# Fitting a helical minibinder to an AsnC-family regulator

The site posed a mixed chemical problem. Carboxylates and a histidine lay among aliphatic side chains, and stretches of loop and strand exposed backbone groups able to form hydrogen bonds. A binder had to cover the nonpolar surface while offering partners to any polar groups it took away from water.

The target was an AsnC-family transcriptional regulator from Halorhabdus, possibly just one domain of it, and the binder was a 67-residue minibinder.

Target sequence: MDLDDIDRALVAALLEDGRASTQALAAGVGISPTAVERRIEALEDAGVIEGYAASVDYDALGYDVTAVVRVRTGTGPELVIETLGEYPWARSVYEVTGEDDVVLVGRFRDTDDMHENVAKLLTESAVRSVTVDVVLDTVRACEPISVDTSAE

Starting binder: SRRRRRLERIYRRLLELIASAIRFAPKEQAKNGGGPLSEKLADYVRNQLPNSSEKAARVLEAIRREQ

Folding the sequences together gives this model.
């Protein structure tokens, strides 16, 4: 799908506010609300917009510990990645270059919960080792990147 | 001050991590009896304690300088 300047402007506006109304988007890009709806649907159908989700304060939900979890496997990472899909605390899972094979963001209730879940992960035969870096402070997260709205 | 409160929160997190790692390590090693899982658990704990202790010392010093 080729994106025009209007498509790029709509994506930029939605990156800033995923709850922006059709009316507000239409006014911002200078087309009808009906045309905005059609363009957004086309962007969704093409997979340019993969979905919408709330950004949440996990402390308020009782998840006081966030950690970067690194996994070294004894073989390829495929089995570990499949297994991680079964762990609700394992978020943002990546297969990576470097000394480790998989990196993920873990969300835990407290440090005791973290240790128990890491121990459970270590019971997997495909897991050779796990290293965890607990997040001490979040400096920036989930900030939208700038979209070039002037490109053809 | 906001900087002092941020440093105190970080210090508290480091102390809790250290304390929980100390509680966790002997309990899990005794349970697993020195097998392959026990070795993986020991490696995991080994990586937590030295780095966290060093960071905690630096953060405490920074808190004192905020006086």

All structures and effects on binding were computational, drawn from a model's assessment of the interface and never measured. In the text, residues numbered above 100 belong to the target and the rest to the binder.

In the starting model, binder helix 1 ran from target L136 and D137, past V134, to the target helix bearing T111, D112 and H115. A binder loop and helix 2 covered target L122 and the strand around V132. Each variant combined several substitutions and was compared with the incumbent, the best design up to that point.

## Helix 1 and the target's acidic residues

Where R6H, R9Q and L14F were made, predicted affinity slipped below that of the starting design. In helix 1, H6 replaced the salt bridge to target D137 with a hydrogen bond and close contact, while Q9 gave up a marginal approach to the same residue. F14 still lay against target L136, but R13 lost its hydrogen bond to that residue's backbone. Removing positive charge near a carboxylate was a plausible cost, though the bulkier F14 could also have contributed.

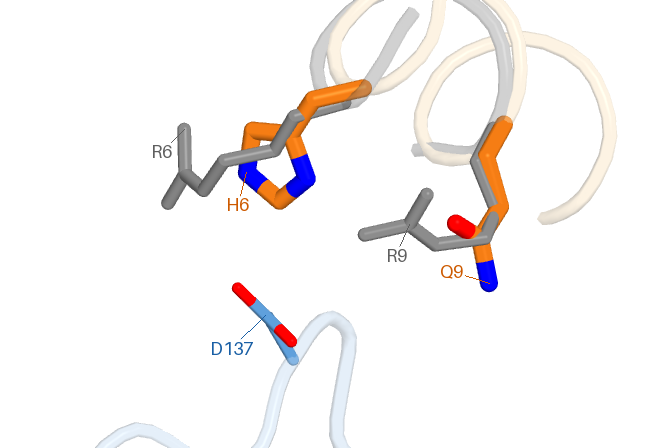
R6H and R9Q are shown near target D137, with old side chains in gray, new ones in orange and target residues in blue. Throughout, dashed lines are the polar contacts of just the one model drawn; the text goes by what most predictions agree on, which may be fewer bonds.

The binder with R13K, K27R and S52H was a stronger predicted hit than the incumbent. K13 kept the hydrogen bond to the target V135 backbone and the contact with L136, though not the bond to the L136 backbone. Farther along helix 1, R27 formed a salt bridge with target D112, where K27 had found no lasting partner. Position 52, in helix 2, stayed off the interface. Elsewhere, S20 gained a hydrogen bond to D112 and K55 reached L136, while L41 drew away from L122. Arginine's reach and broad guanidinium group may have suited D112, but no substitution was tested alone. All three were carried forward in the new incumbent.

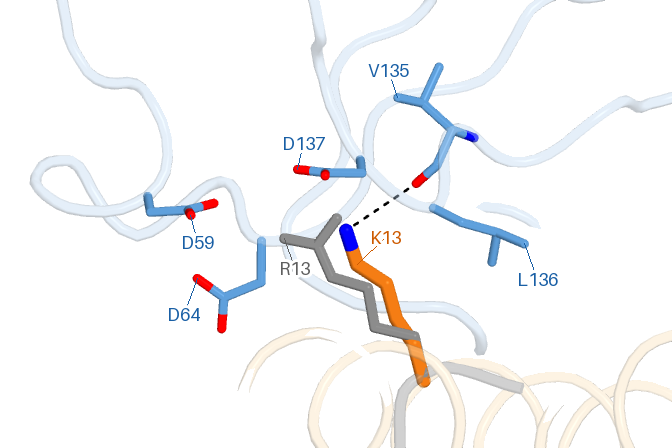
R13K is shown with target V135, L136 and D137, along with target D59 and D64.

## The binder loop and the middle of helix 1

Following F24Y, L37F and K40P, modelled binding was reduced. K40, in helix 2, had donated hydrogen bonds to the backbone of target L122, E124 and V127. Proline has no side-chain donor and only grazed that region. F37, in the loop, lost the leucine's contact with L122, and Y24 kept H115 but no longer reached V118 or A119. L41 regained L122, while the L17 contact with T111 and the S20 bond to D112 disappeared. Losing the lysine's backbone bonds seemed a likely part of the cost.

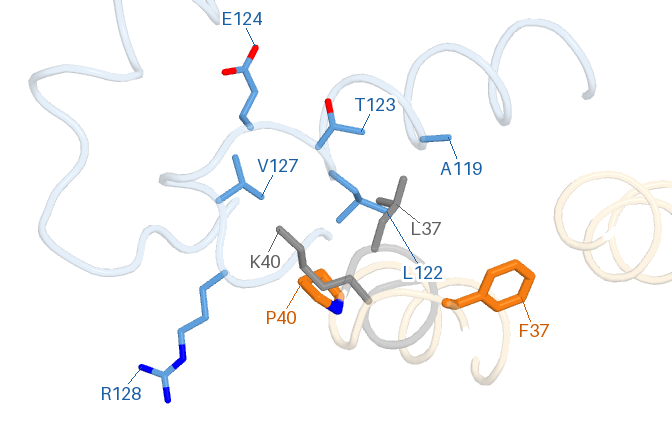
K40P and L37F are shown near target L122, T123, E124, V127 and R128.

Per the model, binding after L17R, S20V and R23Y moved far downward from the incumbent. No reliable docking emerged, so only the old contacts could guide interpretation. L17 had rested against target T111 and V134, S20 had hydrogen-bonded to T111, D112 and H115, and R23 had paired with D112. The variant put a charge in a largely nonpolar seat and removed both a hydroxyl and a salt-bridging group. Any of these changes could have been costly.

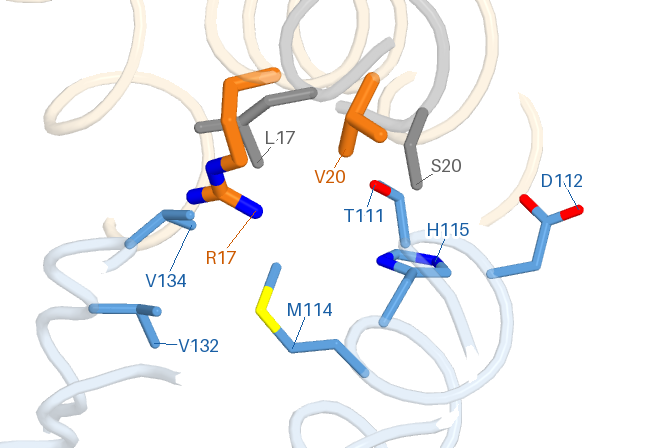
L17R and S20V are shown with target T111, D112, M114, H115, V132 and V134.

With L17W, R23K and E28D, the complex was predicted to weaken greatly. W17 kept target V134 but contacted H115 in place of T111. K23 preserved the salt bridge to D112, while the shorter D28 lost the glutamate's contact with A119. The K13 bond to V135 and the R27 salt bridge also went. Losses so far apart suggested that the large indole had disturbed the seating of helix 1.

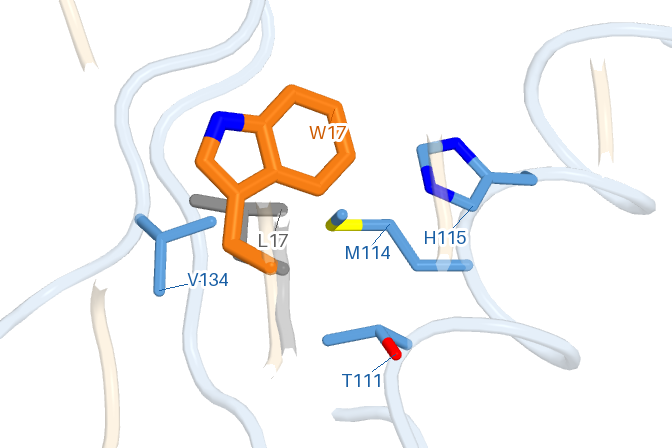
L17W is shown among target T111, M114, H115 and V134.

## Around target L136 and D137

The combination of I10M, L14K and E28R was strongly unfavorable for predicted binding. I10 and L14 had both met target L136. M10 lost that contact, K14 retained it, and R28 left A119. The pose shifted, with L17 and I18 now against L136 and the A21 backbone bonded to H115. R6 lost D137, and K13 lost both V135 and L136. A charged residue in the nonpolar cluster may have encouraged this rearrangement.

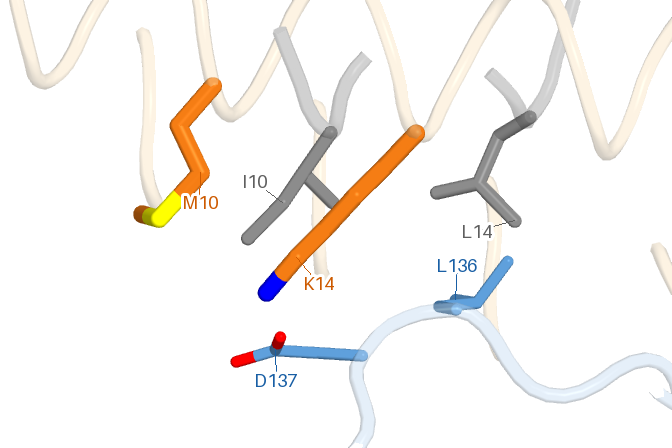
L14K and I10M are shown near target L136 and D137, with the earlier binder overlaid on the variant's pose.

Where R6L, L14V and S20N were introduced, computed affinity fell. L6 could not form a salt bridge and only brushed target D137. V14 still met L136. N20 lay against T111 and H115 but made none of the serine's hydrogen bonds, suggesting that a longer amide did not fit the geometry available to a small hydroxyl. K13 also lost its bond to V135, and renewed contact between L41 and L122 evidently did not compensate.

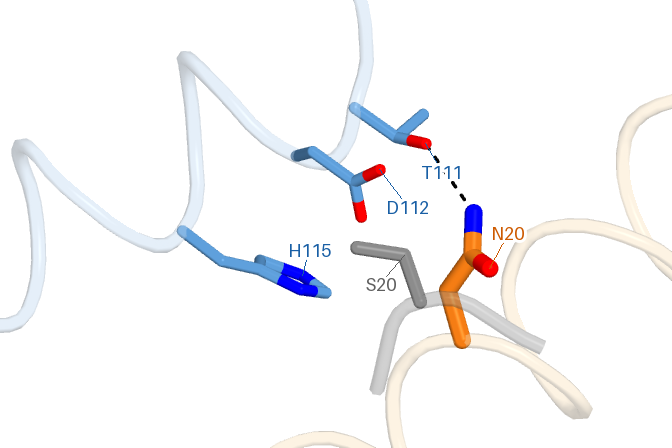
S20N is shown beside target T111, D112 and H115.

The binder with R6I, I10L and K40R was a much weaker predicted hit than the incumbent. The model could not place it with confidence. I6 removed the charge that had faced target D137, and L10 changed the branching beside L136. R40 stayed positive, but a flat guanidinium might not have fitted the backbone carbonyls that had accepted lysine's compact ammonium group. The separate effects remained unresolved.

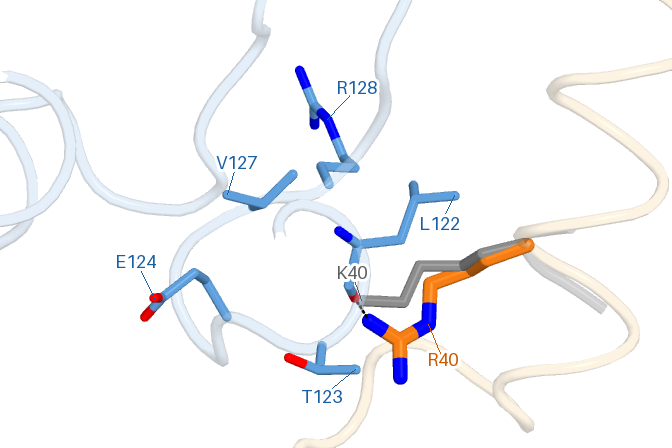
K40R is shown near target L122, T123, E124, V127 and R128.

Following L14M, L17I and E28K, predicted binding declined. M14 maintained contact with target L136, while I17 held V134 but lost T111. K28 exchanged contact with A119 for a salt bridge to E116, and L41 regained L122, but R27 lost its salt bridge to D112. The new ion pair brought no net benefit, perhaps because the β-branched isoleucine also fitted less well than leucine.

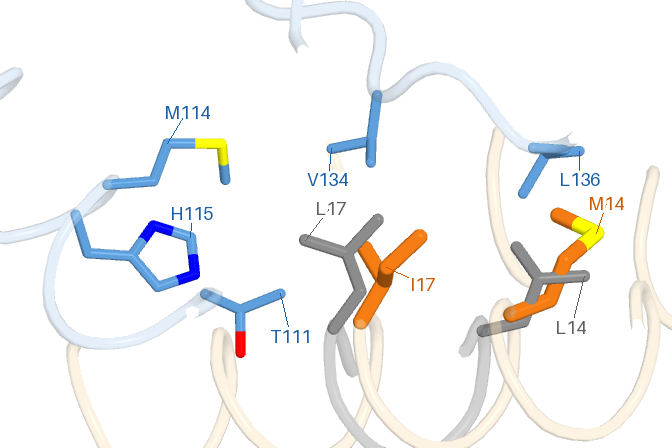
L17I and L14M are shown with target T111, M114, H115, V134 and L136.

## Across both binder helices

Per the model, binding after R6K, L37W and K40W dropped far below the incumbent's. No dependable complex was obtained. K6 kept the charge that had paired with target D137, although with shorter reach. The tryptophans added considerable bulk where L37 and K40 had met L122, and W40 lacked the ammonium group that had bonded to the target backbone. Crowding and lost hydrogen bonds were both plausible causes.

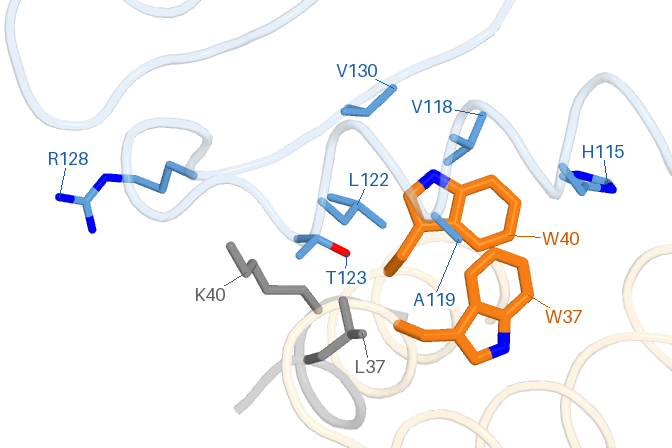
K40W and L37W are shown near target A119, L122, T123 and R128, with the variant overlaid on the earlier design's pose.

With I10L, L14K and E16Q, the modelled complex weakened sharply. Its geometry was too uncertain to assign contacts. E16 had only skimmed target T111, so suspicion fell more on the changes facing L136. Each had appeared in an earlier, much weaker variant, but neither had been isolated.

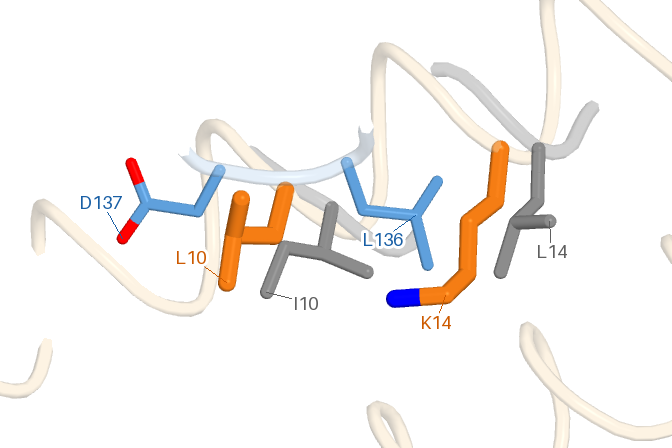
I10L and L14K are shown near target L136 and D137.

R6N, I10V and L17S together were highly unfavorable for computed binding. N6 lost target D137, while V10 still reached L136. S17 made only glancing contact with T111, M114, H115 and V134, and the R27 salt bridge disappeared. Serine probably left the leucine's space underfilled and covered too little nonpolar surface.

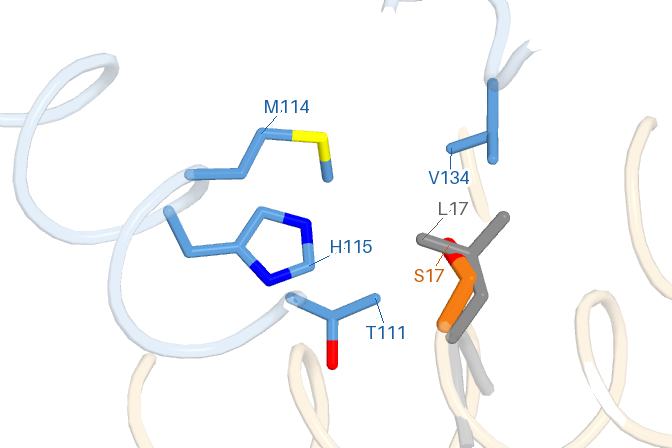
L17S is shown among target T111, M114, H115 and V134.

Where L14K, R23H and Y44N were made, predicted affinity fell steeply. The model settled on no trustworthy arrangement. Y44, in helix 2, had hydrogen-bonded to target H115 and lain against H115, V118, V130 and V132, a span that asparagine was unlikely to cover. However, the variant also put lysine by L136 and replaced an arginine paired with D112, so the loss could not be assigned to Y44N alone.

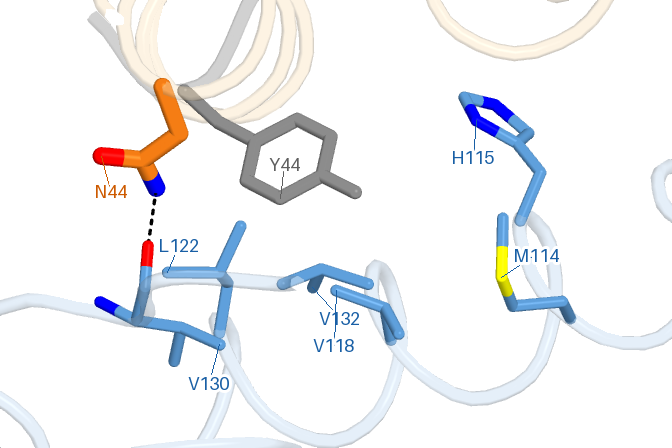
Y44N is shown with target M114, H115, V118, L122, V130 and V132.

The binder with R23K, L37R and Q48N was a far weaker modelled hit than the incumbent. K23 kept its salt bridge to target D112, and N48, in helix 2, kept the hydrogen bond to the V132 backbone. R37 contacted T123 in place of L122. R6 drew closer to D137 and E16 to T111, but the K13 bond to V135 and the R27 salt bridge were lost. The local changes did not readily explain so large a decline.

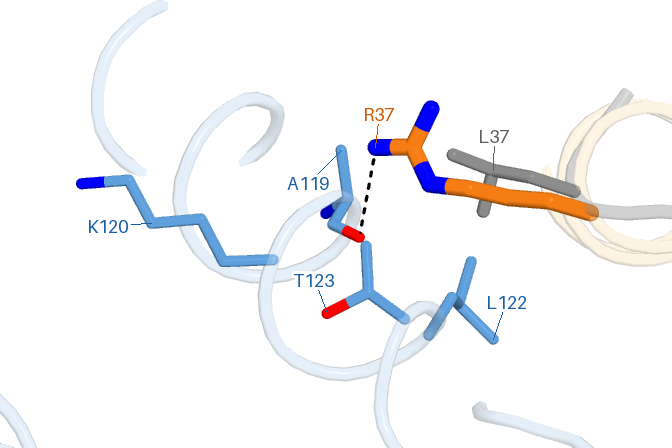
L37R is shown near target A119, K120, L122 and T123.

## Along the target helix from T111 to L122

Following L14I, S20D and L41Y, predicted binding was essentially unaltered. I14 preserved contact with target L136. D20 hydrogen-bonded to T111 and H115 but placed a negative charge close to D112, and both the R23 salt bridge and the L17 contact with T111 were lost. Y41, in helix 2, rested against A119, which the leucine had scarcely reached. Gains and losses may have cancelled, and the incumbent was retained.

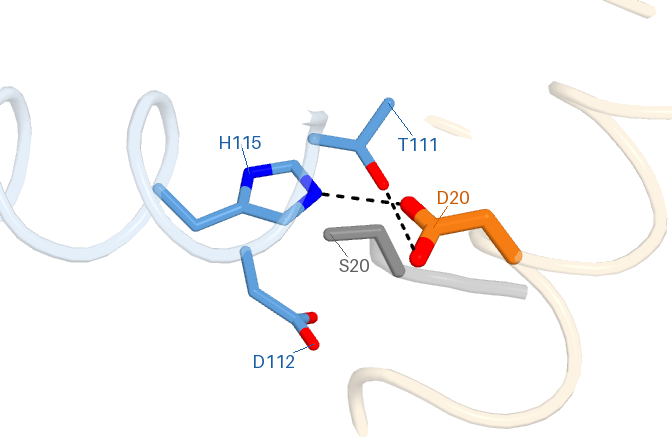
S20D is shown beside target T111, D112 and H115.

Per the model, binding after L17F, S20D and R27N moved well below the incumbent's. F17 contacted target M114, H115 and V134 but left T111. D20 again sat near D112, this time bonded to T111 without H115. N27 lost the arginine's salt bridge, while L41 regained L122. Since S20D had been tolerated in other company, the aromatic ring or the missing positive charge seemed the likelier cause, possibly by making the nearby carboxylates harder to accommodate.

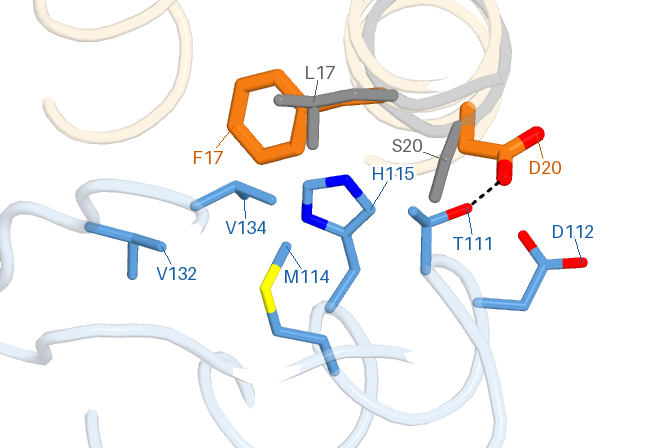
L17F and S20D are shown with target T111, D112, M114, H115, V132 and V134.

With R23S, R27L and K40L, the complex was predicted to weaken severely. No credible binding geometry was found. The substitutions removed the arginines paired with target D112 and the lysine bonded to the backbone of L122, E124 and V127. Polar anchoring was presumably lost on both binder helices at once.

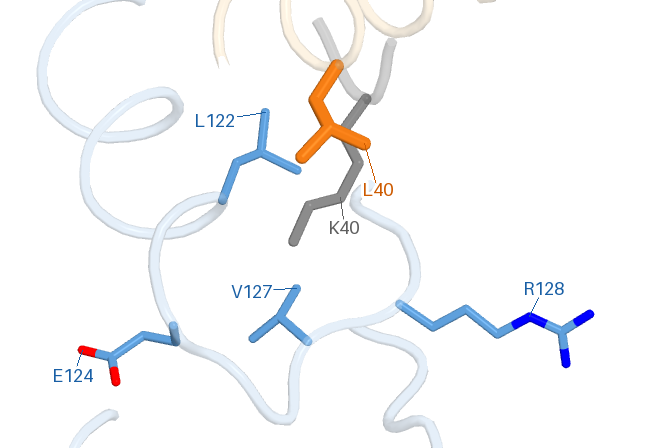
K40L is shown near target L122, E124, V127 and R128.

The set F24I, A25G and N51Q was favorable for predicted binding. I24 kept contact with target H115 and A119 but gave up V118, and L41 regained L122. Neither position 25 in helix 1 nor position 51 in helix 2 held a steady target contact before or after. A smaller residue at 24 may have let the surfaces settle together, but the contacts did not clearly explain the gain, since L41 had also reached L122 in weaker variants. All three substitutions were carried forward.

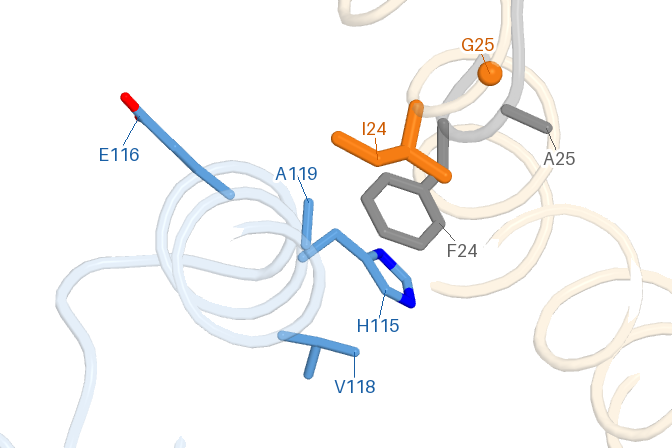
F24I and A25G are shown near target H115, E116, V118 and A119.

## What the predictions favored at this site

The best design overall carried R13K, F24I, A25G, K27R, N51Q and S52H. Its predicted binding was far better than that of the starting design, and its interface was modelled with confidence.

Final binder: SRRRRRLERIYRKLLELIASAIRIGPREQAKNGGGPLSEKLADYVRNQLPQHSEKAARVLEAIRREQ

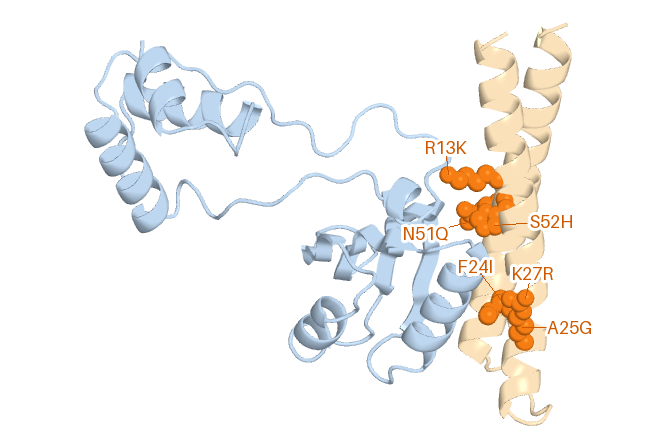
The final complex is shown with the target in pale blue, the binder in pale orange and the side chains that differ from the start as orange spheres.

The predictions favored an aliphatic face on helix 1, with I10 and L14 against target L136, L17 against T111 and V134, and I24 against H115 and A119. Every variant that replaced I10 or L17 was predicted to be weaker, as was every one with lysine at 14, although isoleucine at 14 appeared in a neutral variant.

Positive side chains met the target's carboxylates in the final model: R6 and R9 at D137, R23 and R27 at D112, and K31 at E116. The small hydroxyl of S20 fitted among T111, D112 and H115. The target backbone was engaged by K13 at V135, Q48 at V132, and K40 at L122, E124 and V127. Y44 combined a hydrogen bond to H115 with broad nonpolar contact, beside L41 on A119 and L122.

Because substitutions came in groups, these preferences remained inferences. The predictions favored keeping a leucine-sized hydrophobe at 17, lysine at 40 and arginines facing D112 and D137. They argued against charge in the nonpolar cluster, extra bulk at 17 or 37, and removal of the donors that reached the target backbone.